The target is a bacterial plasmid stabilization system protein: MKPLAWRPQARIDRQKEVRHYRDHAGPSVAQRLVDASWKALEQVRRDPAIGSPRIGELIEIPGLRSWRVAAFPLIWFYFERADCIDVVRLLGERQDILSIFGEEGGVT

The starting design is a 71-residue minibinder: MTREEIIALLIERAGYSLEQVLRILSKFPSLEDFINEIFGGDPSQVKPRIDLIRSMRDAFRDEDDDIDYQN

The predicted pose of the binder on its target:
């Protein structure tokens, strides 16, 4: 299995998402995000071809693949290189987290 | 946001040539389909998504310069 190589932007992206979920959904949800984000990258390491080439083909970035983080509206973007998995960015989908889980915060 | 504004942003911020932008846009049935697929249907996300595209294009061209390998 190829090792992960992290671009600085990918680390910053995940930290932003962790902070966002911690602030709006609590530390337990933020920890689940961290765990799910790692599970997604482990899946990519085992089989780098599982990520979709679709976005890369559409916007003409050859070799770019995307793979979704389970249970969260987050997508890893990466390249498979000869000697590593090059982790480039983590994209948060635009949907309001509260709208995904129903009404905002008023469940008590 | 107009077609011309999106073309200009893709050239100026993402670094595409005009030829590339026209080819990319031609893959979609309409500008609305392009915006929905690439920008999530939200005009406020256009600039952040174009900046993200730029960073991925830079990574493609510059595969070894700034990679932080994990051990």
């Amino acid at each position: 299995m190829k090792p992960l190589a992290w671009r600085p932007q990918a680390r910053i992206d995940r930290q932003k998402e962790v902070r966002h979920y911690r602030d709006h959904a609590g530390p337990s949800v933020a920890q689940r995000l961290v765990d799910a984000s790692w599970k997604a990258l482990e899946q990519v390491r085992r089989d780098p071809a599982i990520g979709s080439p679709r976005i890369g083909e559409l916007i003409e970035i050859p070799g770019l693949r995307s793979w979704r983080v389970a249970a969260f509206p987050l997508i890893w973007f990466y390249f498979e290189r000869a000697d590593c998995i090059d982790v480039v960015r983590l994209l948060g989908e635009r949907q309001d987290i509260l709208s995904i889980f129903g009404e905002e915060g008023g469940v008590t | 946001m107009t077609r011309e504004e999106i073309i200009a942003l893709l050239i100026e911020r993402a670094g595409y040539s005009l030829e590339q932008v026209l080819r990319i846009l031609s893959k979609f049935p309409s500008l609305e389909d392009f915006i929905n697929e690439i920008f999530g249907g939200d005009p406020s996300q256009v600039k952040p998504r174009i900046d993200l595209i730029r960073s991925m294009r830079d990574a493609f061209r510059d595969e070894d310069d700034d990679i932080d390998y994990q051990n």

The site has two main parts. A target helix presents R54, L58 and I59, followed by E60 in a loop, to the binder's second and third helices. Beside it, target strands bearing F77, F79, V88, R89 and L91 receive the fourth helix, while the binder's tail reaches toward target A5, W6 and R7. All structures and binding changes described here are computational predictions, not measurements.

## Trial 1: S55E

Relative to the starting design, S55E is predicted to make a far poorer binder. On the fourth helix, serine's hydrogen bond to target R89 becomes a salt bridge, while binder R49 loses contact with target L91. The charges are complementary, but the longer side chain may fit poorly among its present neighbours.

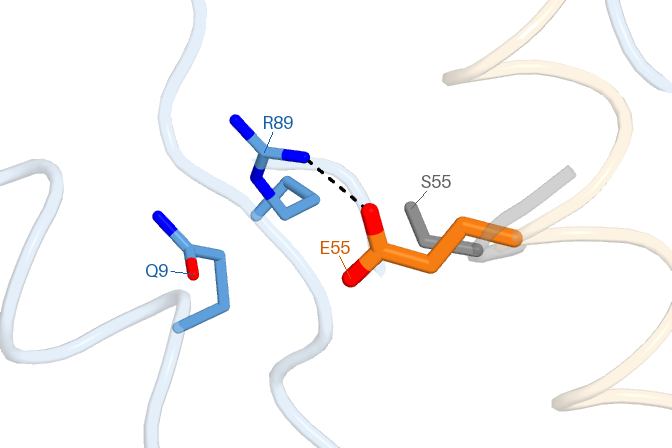
S55E is shown with target Q9 and R89, with the old side chain in gray, the new one in orange and target residues in blue. The close-ups each come from a single predicted structure, whose polar contacts are dashed; some don't hold up in repeat predictions, and the text doesn't count them.

## Trial 2: G40K/A59D/Q70E

The computed result for G40K/A59D/Q70E is a large loss. Binder K40 and E70, both in loops, form new salt bridges with target D96 and R11, respectively. However, D59 gives up alanine's contacts with target R7 and V88 and its backbone hydrogen bond to R81, and the pose shifts. A charge beside nonpolar V88 is a plausible cause, although no substitution is isolated.

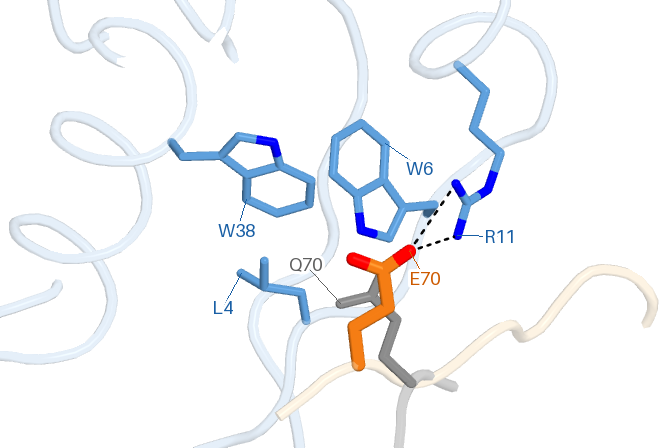
Q70E is shown with target L4, W6, R11 and W38.

## Trial 3: E37Q/R49Y/Q70H

The E37Q/R49Y/Q70H form is predicted to grip the target far less tightly. Binder position 37 trades its salt bridge with target R54 for contact with I100. Position 49 leaves target L91 to rest against Q95 and hydrogen-bond to the D96 backbone, while H70 finds no lasting partner. The new contacts apparently fail to replace the old.

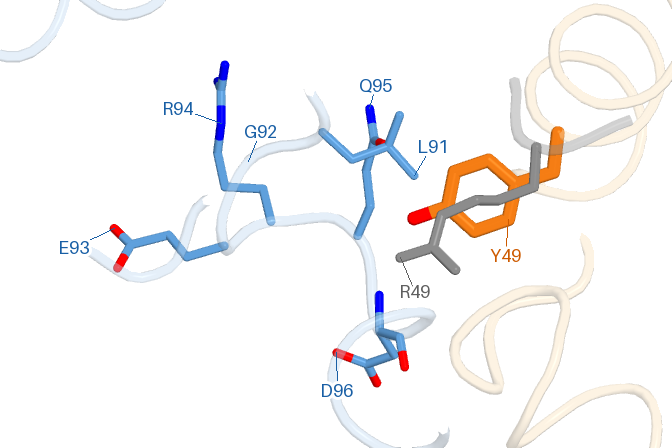
R49Y is shown with target residues L91 through D96.

## Trial 4: F60A

The F60A variant's modelled grip is tighter than before. On the fourth helix, phenylalanine lies against target I61, P62 and F79, whereas alanine touches only F79. Lost contacts do not explain a gain, though the ring may crowd this part of the site. The variant becomes the current lead.

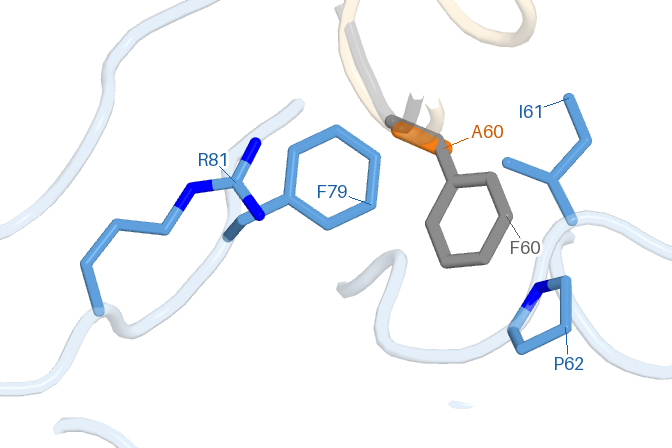
F60A is shown with target I61, P62, F79 and R81.

## Trial 5: S55E

Added to F60A, S55E is expected to give a worse binder. Glutamate again replaces the hydrogen bond to target R89 with a salt bridge, and binder R49 again leaves target L91. Binder F28 and A59 also lose target L58 and R7, respectively, suggesting that the charge pair forms at the expense of packing elsewhere.

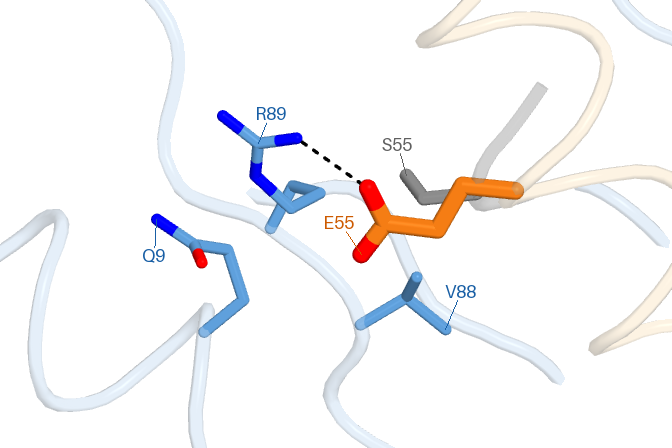
S55E is shown with target Q9, V88 and R89.

## Trial 6: R23H/R49K/L52D

Predicted binding with R23H/R49K/L52D worsens. On the second helix, H23 touches and hydrogen-bonds to target E60 but lacks arginine's salt bridge. On the fourth, K49 leaves target L91 and only grazes G92, while D52 keeps L91 and forms a salt bridge with R89. That pairing seemingly cannot offset the combined losses.

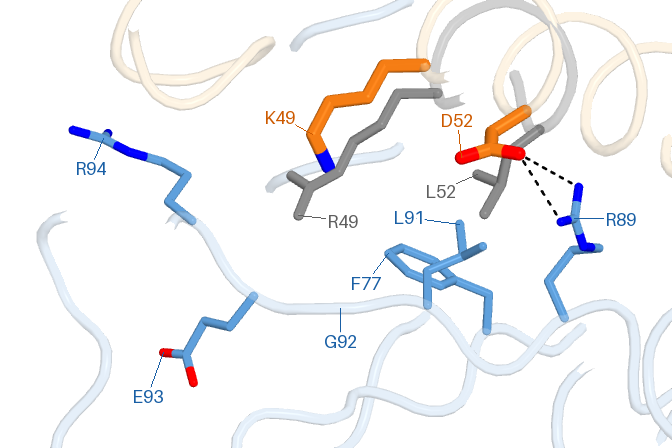
R49K and L52D are shown with target F77, R89 and L91 through R94.

## Trial 7: L52A

Relative to the current lead, L52A is predicted to make a roughly equivalent binder. Alanine keeps leucine's contact with target L91 but no longer reaches R89, which binder M56 now touches while leaving target I61. The larger side chain thus appears dispensable, but the current lead still carries F60A alone.

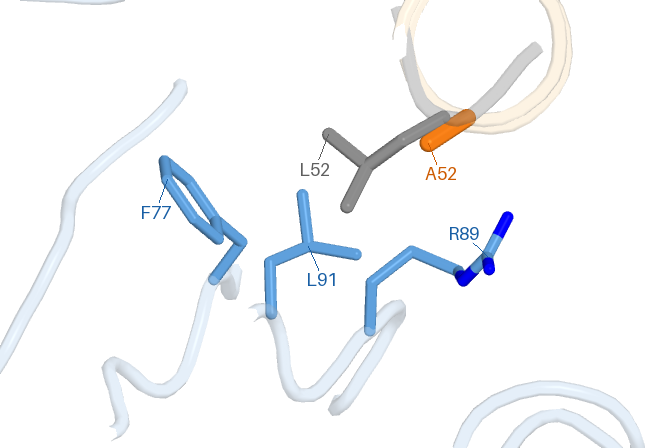
L52A is shown with target F77, R89 and L91.

## Trial 8: A59Y/Y69D/Q70W

The computed result for A59Y/Y69D/Q70W is a loss. Binder Y59 retains alanine's partners, but D69 abandons tyrosine's contacts with target A5 through P8, and W70 loses glutamine's hydrogen bond to target R11. The pose shifts, separating binder F28 and I38 from target L58 and I59. Either the loosened tail or the bulk at position 59 could be responsible.

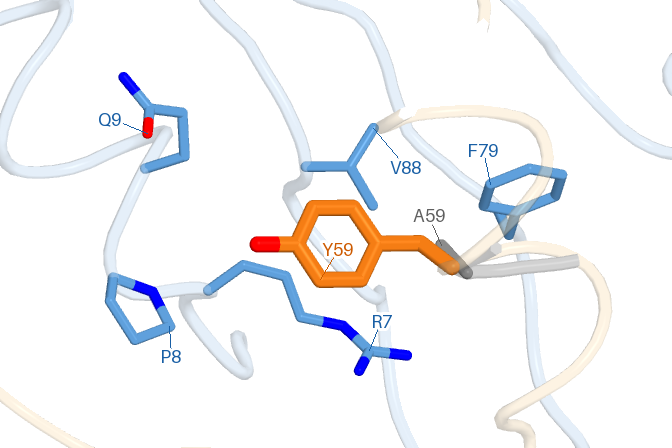
A59Y is shown with target R7, P8, Q9, F79 and V88.

## Trial 9: F28I/L52A/Y69F

The F28I/L52A/Y69F form is predicted to hold the target less tightly. Binder I28 keeps target L58 and adds F101, and A52 again retains only L91. F69, lacking tyrosine's hydroxyl, loses both the hydrogen bond to target R7 and the surrounding packing. Since L52A alone is about neutral, suspicion falls on the other substitutions or on the combination.

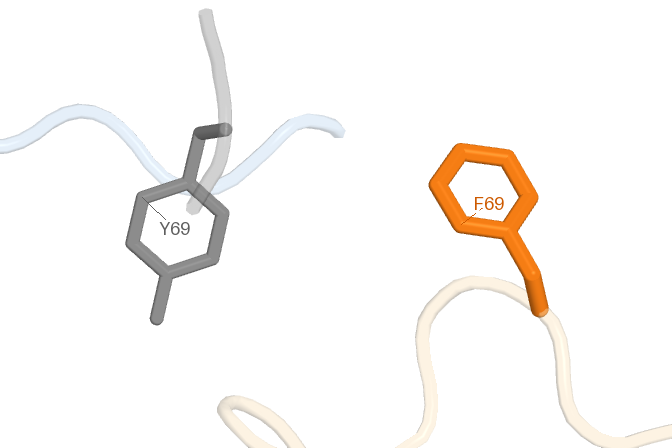
Y69F is shown with the old binder laid onto the new pose and no target residue close enough to draw.

## Trial 10: D42W/Y69W/Q70Y

The D42W/Y69W/Q70Y variant's modelled grip is looser than before. Binder loop position 42, previously unengaged, now meets target Q95. In the tail, W69 and Y70 touch only target A5, and the hydrogen bonds to R7 and R11 disappear. Extra aromatic surface seems a poor substitute for those polar contacts.

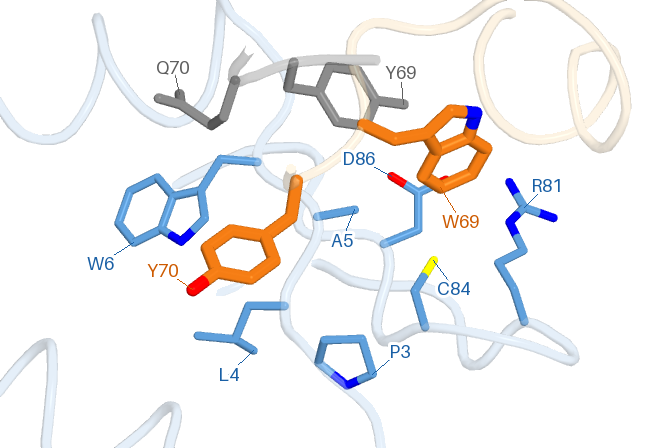
Y69W and Q70Y are shown with target P3 through W6, R81, C84 and D86.

## Trial 11: F39L

F39L is expected to give a better binder. Neither residue at this third-helix position makes lasting contact with the target, and binder Y69 loses its hold on target R7, so the contacts do not explain the gain. Leucine may instead alter the binder's internal packing. The current lead becomes F39L/F60A.

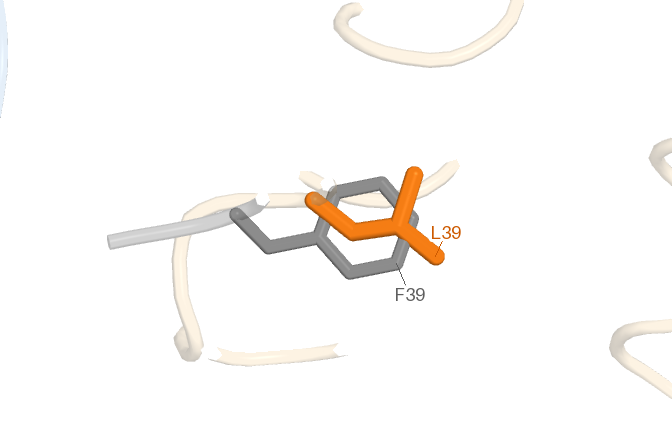
F39L is shown with no target residue close enough to draw.

## Trial 12: L52A/S55E/D62N

Predicted binding with L52A/S55E/D62N improves. Binder A52 keeps both target R89 and L91, while E55 replaces serine's hydrogen bond with a salt bridge to R89 and also lies against V88 and R89. Loop position 62 remains unengaged. Elsewhere, binder Y16, Q20 and N36 gain contacts with target I59, E60 and R94, respectively.

S55E is unfavourable in both earlier trials, where position 52 is leucine, so a smaller neighbour one helical turn away may give glutamate room to settle. A contribution from D62N cannot be excluded. All three substitutions join the current lead.

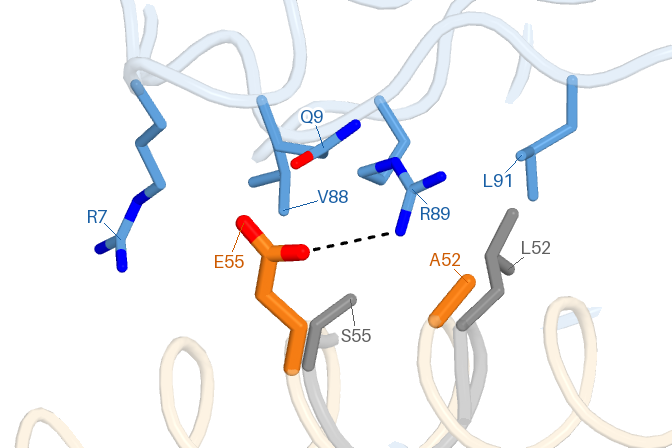
S55E and L52A are shown with target R7, Q9, V88, R89 and L91.

## Trial 13: Y16R

Relative to the current lead, Y16R is predicted to make a far poorer binder. Arginine in this loop preserves the hydrogen bond to the backbone of target I59 but not tyrosine's packing against that residue. Binder Q20 also loses its hydrogen bond to target E60. An aromatic ring probably covers isoleucine better than a flexible, charged chain does.

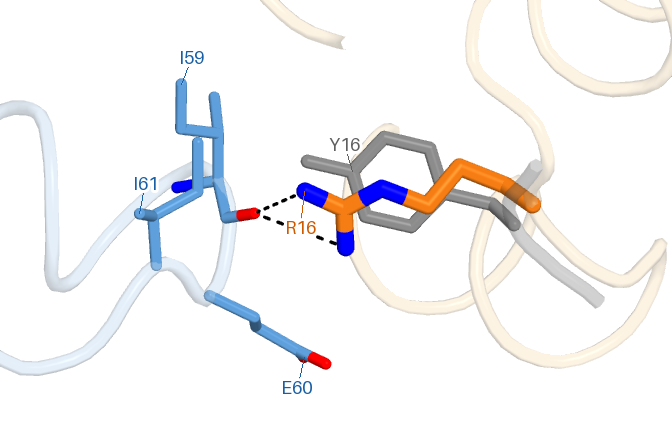
Y16R is shown with target I59, E60 and I61.

## Trial 14: E37W

The computed result for E37W is a loss. The third helix exchanges its salt bridge with target R54 for nonpolar contact with I97, and binder Y16 no longer rests against target I59. This suggests that the negative charge matters, consistent with the earlier variant containing E37Q.

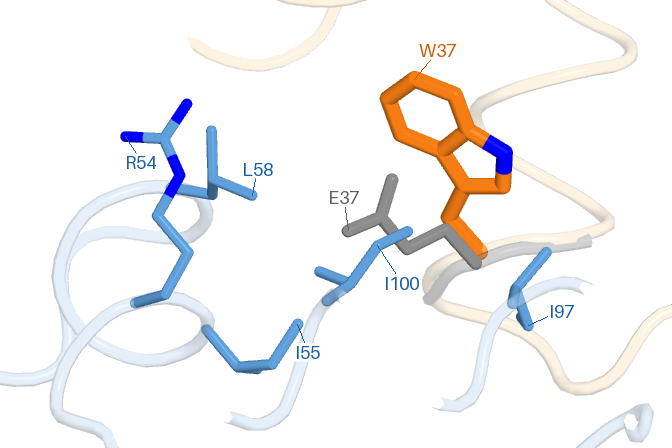
E37W is shown with target R54, I55, L58, I97 and I100.

## Trial 15: Q70E

The Q70E form is predicted to grip the target about as tightly as the current lead. Q70 has no stable partner in that design, whereas E70 makes a backbone-to-backbone hydrogen bond with target L4. Such a bond does not use the new charge, which may explain the lack of benefit. Q70E is not carried forward.

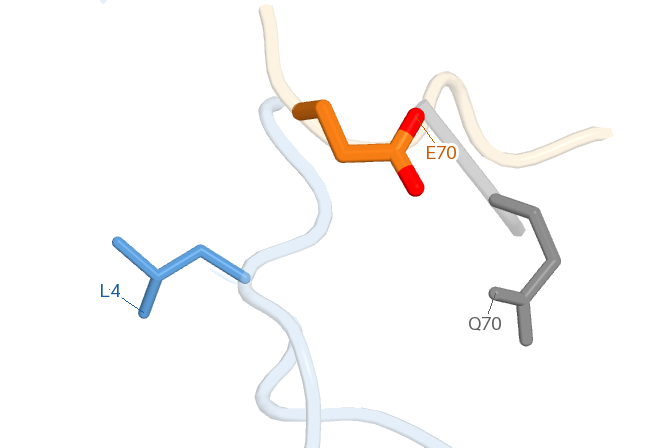
Q70E is shown with target L4, with the old binder laid onto the new pose.

## Trial 16: K27M/F34L/D68P

The K27M/F34L/D68P variant's modelled grip is far looser than before. On the second helix, methionine still touches target L58 but cannot reproduce lysine's salt bridge with E60 or its hydrogen bonds to the E57 and L58 backbone. Binder L34 loses a glancing contact with target I59, and P68 removes a like charge near target D83. Loss of the lysine network is the likeliest cause, though it is not tested alone.

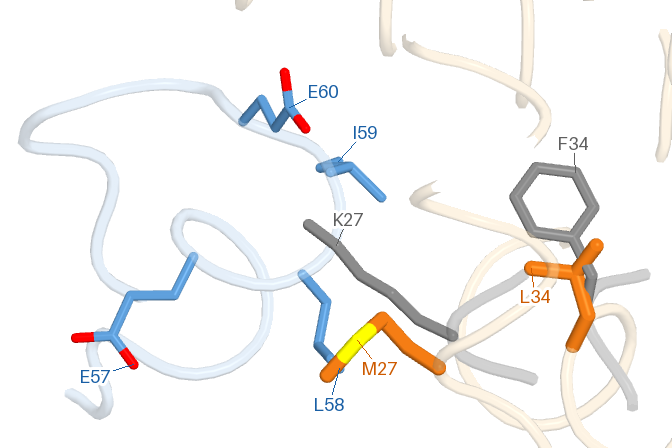
K27M and F34L are shown with target E57, L58, I59 and E60.

## Trial 17: K27F/A60L/N71I

K27F/A60L/N71I is expected to give a far worse binder. The variant cannot be placed reliably on the target, so its contacts are unknown. It removes the lysine that pairs with target E60, restores bulk beside target F79 and alters a terminal residue that only brushes the target. The first two changes are plausible causes.

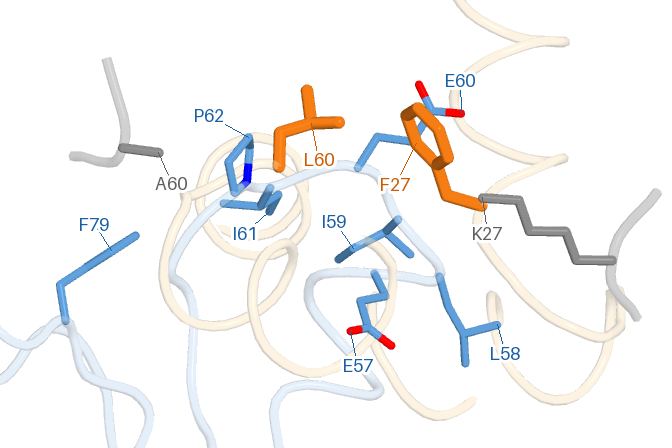
A60L and K27F are shown with target E57 through P62 and F79, with the variant laid onto the earlier design's pose.

## The resulting design

The best design is that of trial 12, F39L/L52A/S55E/F60A/D62N. It is predicted to bind far better than the start, and its interface is modelled with confidence.

Its sequence is: MTREEIIALLIERAGYSLEQVLRILSKFPSLEDFINEILGGDPSQVKPRIDAIREMRDAARNEDDDIDYQN

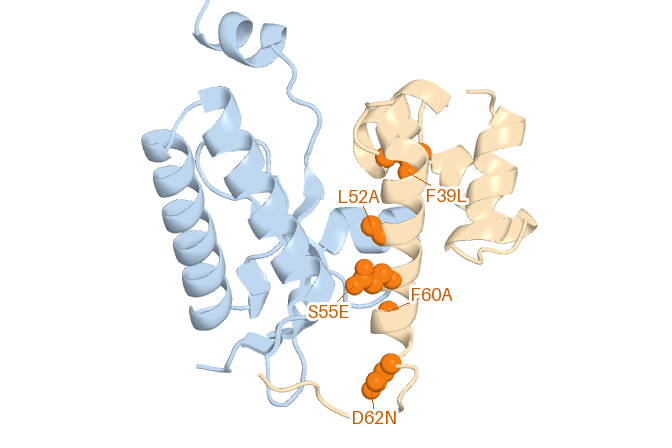
The final complex shows the target in pale blue and the binder in pale orange, with side chains that differ from the start as orange spheres.

Around target L58 and I59, the predictions favor a nonpolar surface edged with complementary charges. Binder I24, F28, I38 and I53 supply that surface, along with Y16, which both covers I59 and hydrogen-bonds to its backbone. Positive side chains at binder positions 23 and 27 meet target E60, and a negative one at 37 meets target R54.

Along the target strands, they favor a compact fourth helix. Binder R49 lies against target L91 and M56 against F77, with alanines at 52, 59 and 60. Glutamate at 55 suits target R89, but is favored only alongside A52 and N62. Away from direct contact, leucine is preferred to phenylalanine at 39.

The predictions argue against removing the charge at binder position 27 or 37, replacing the ring at 16 with arginine, adding bulk at 60, or adding a salt bridge at the cost of existing packing.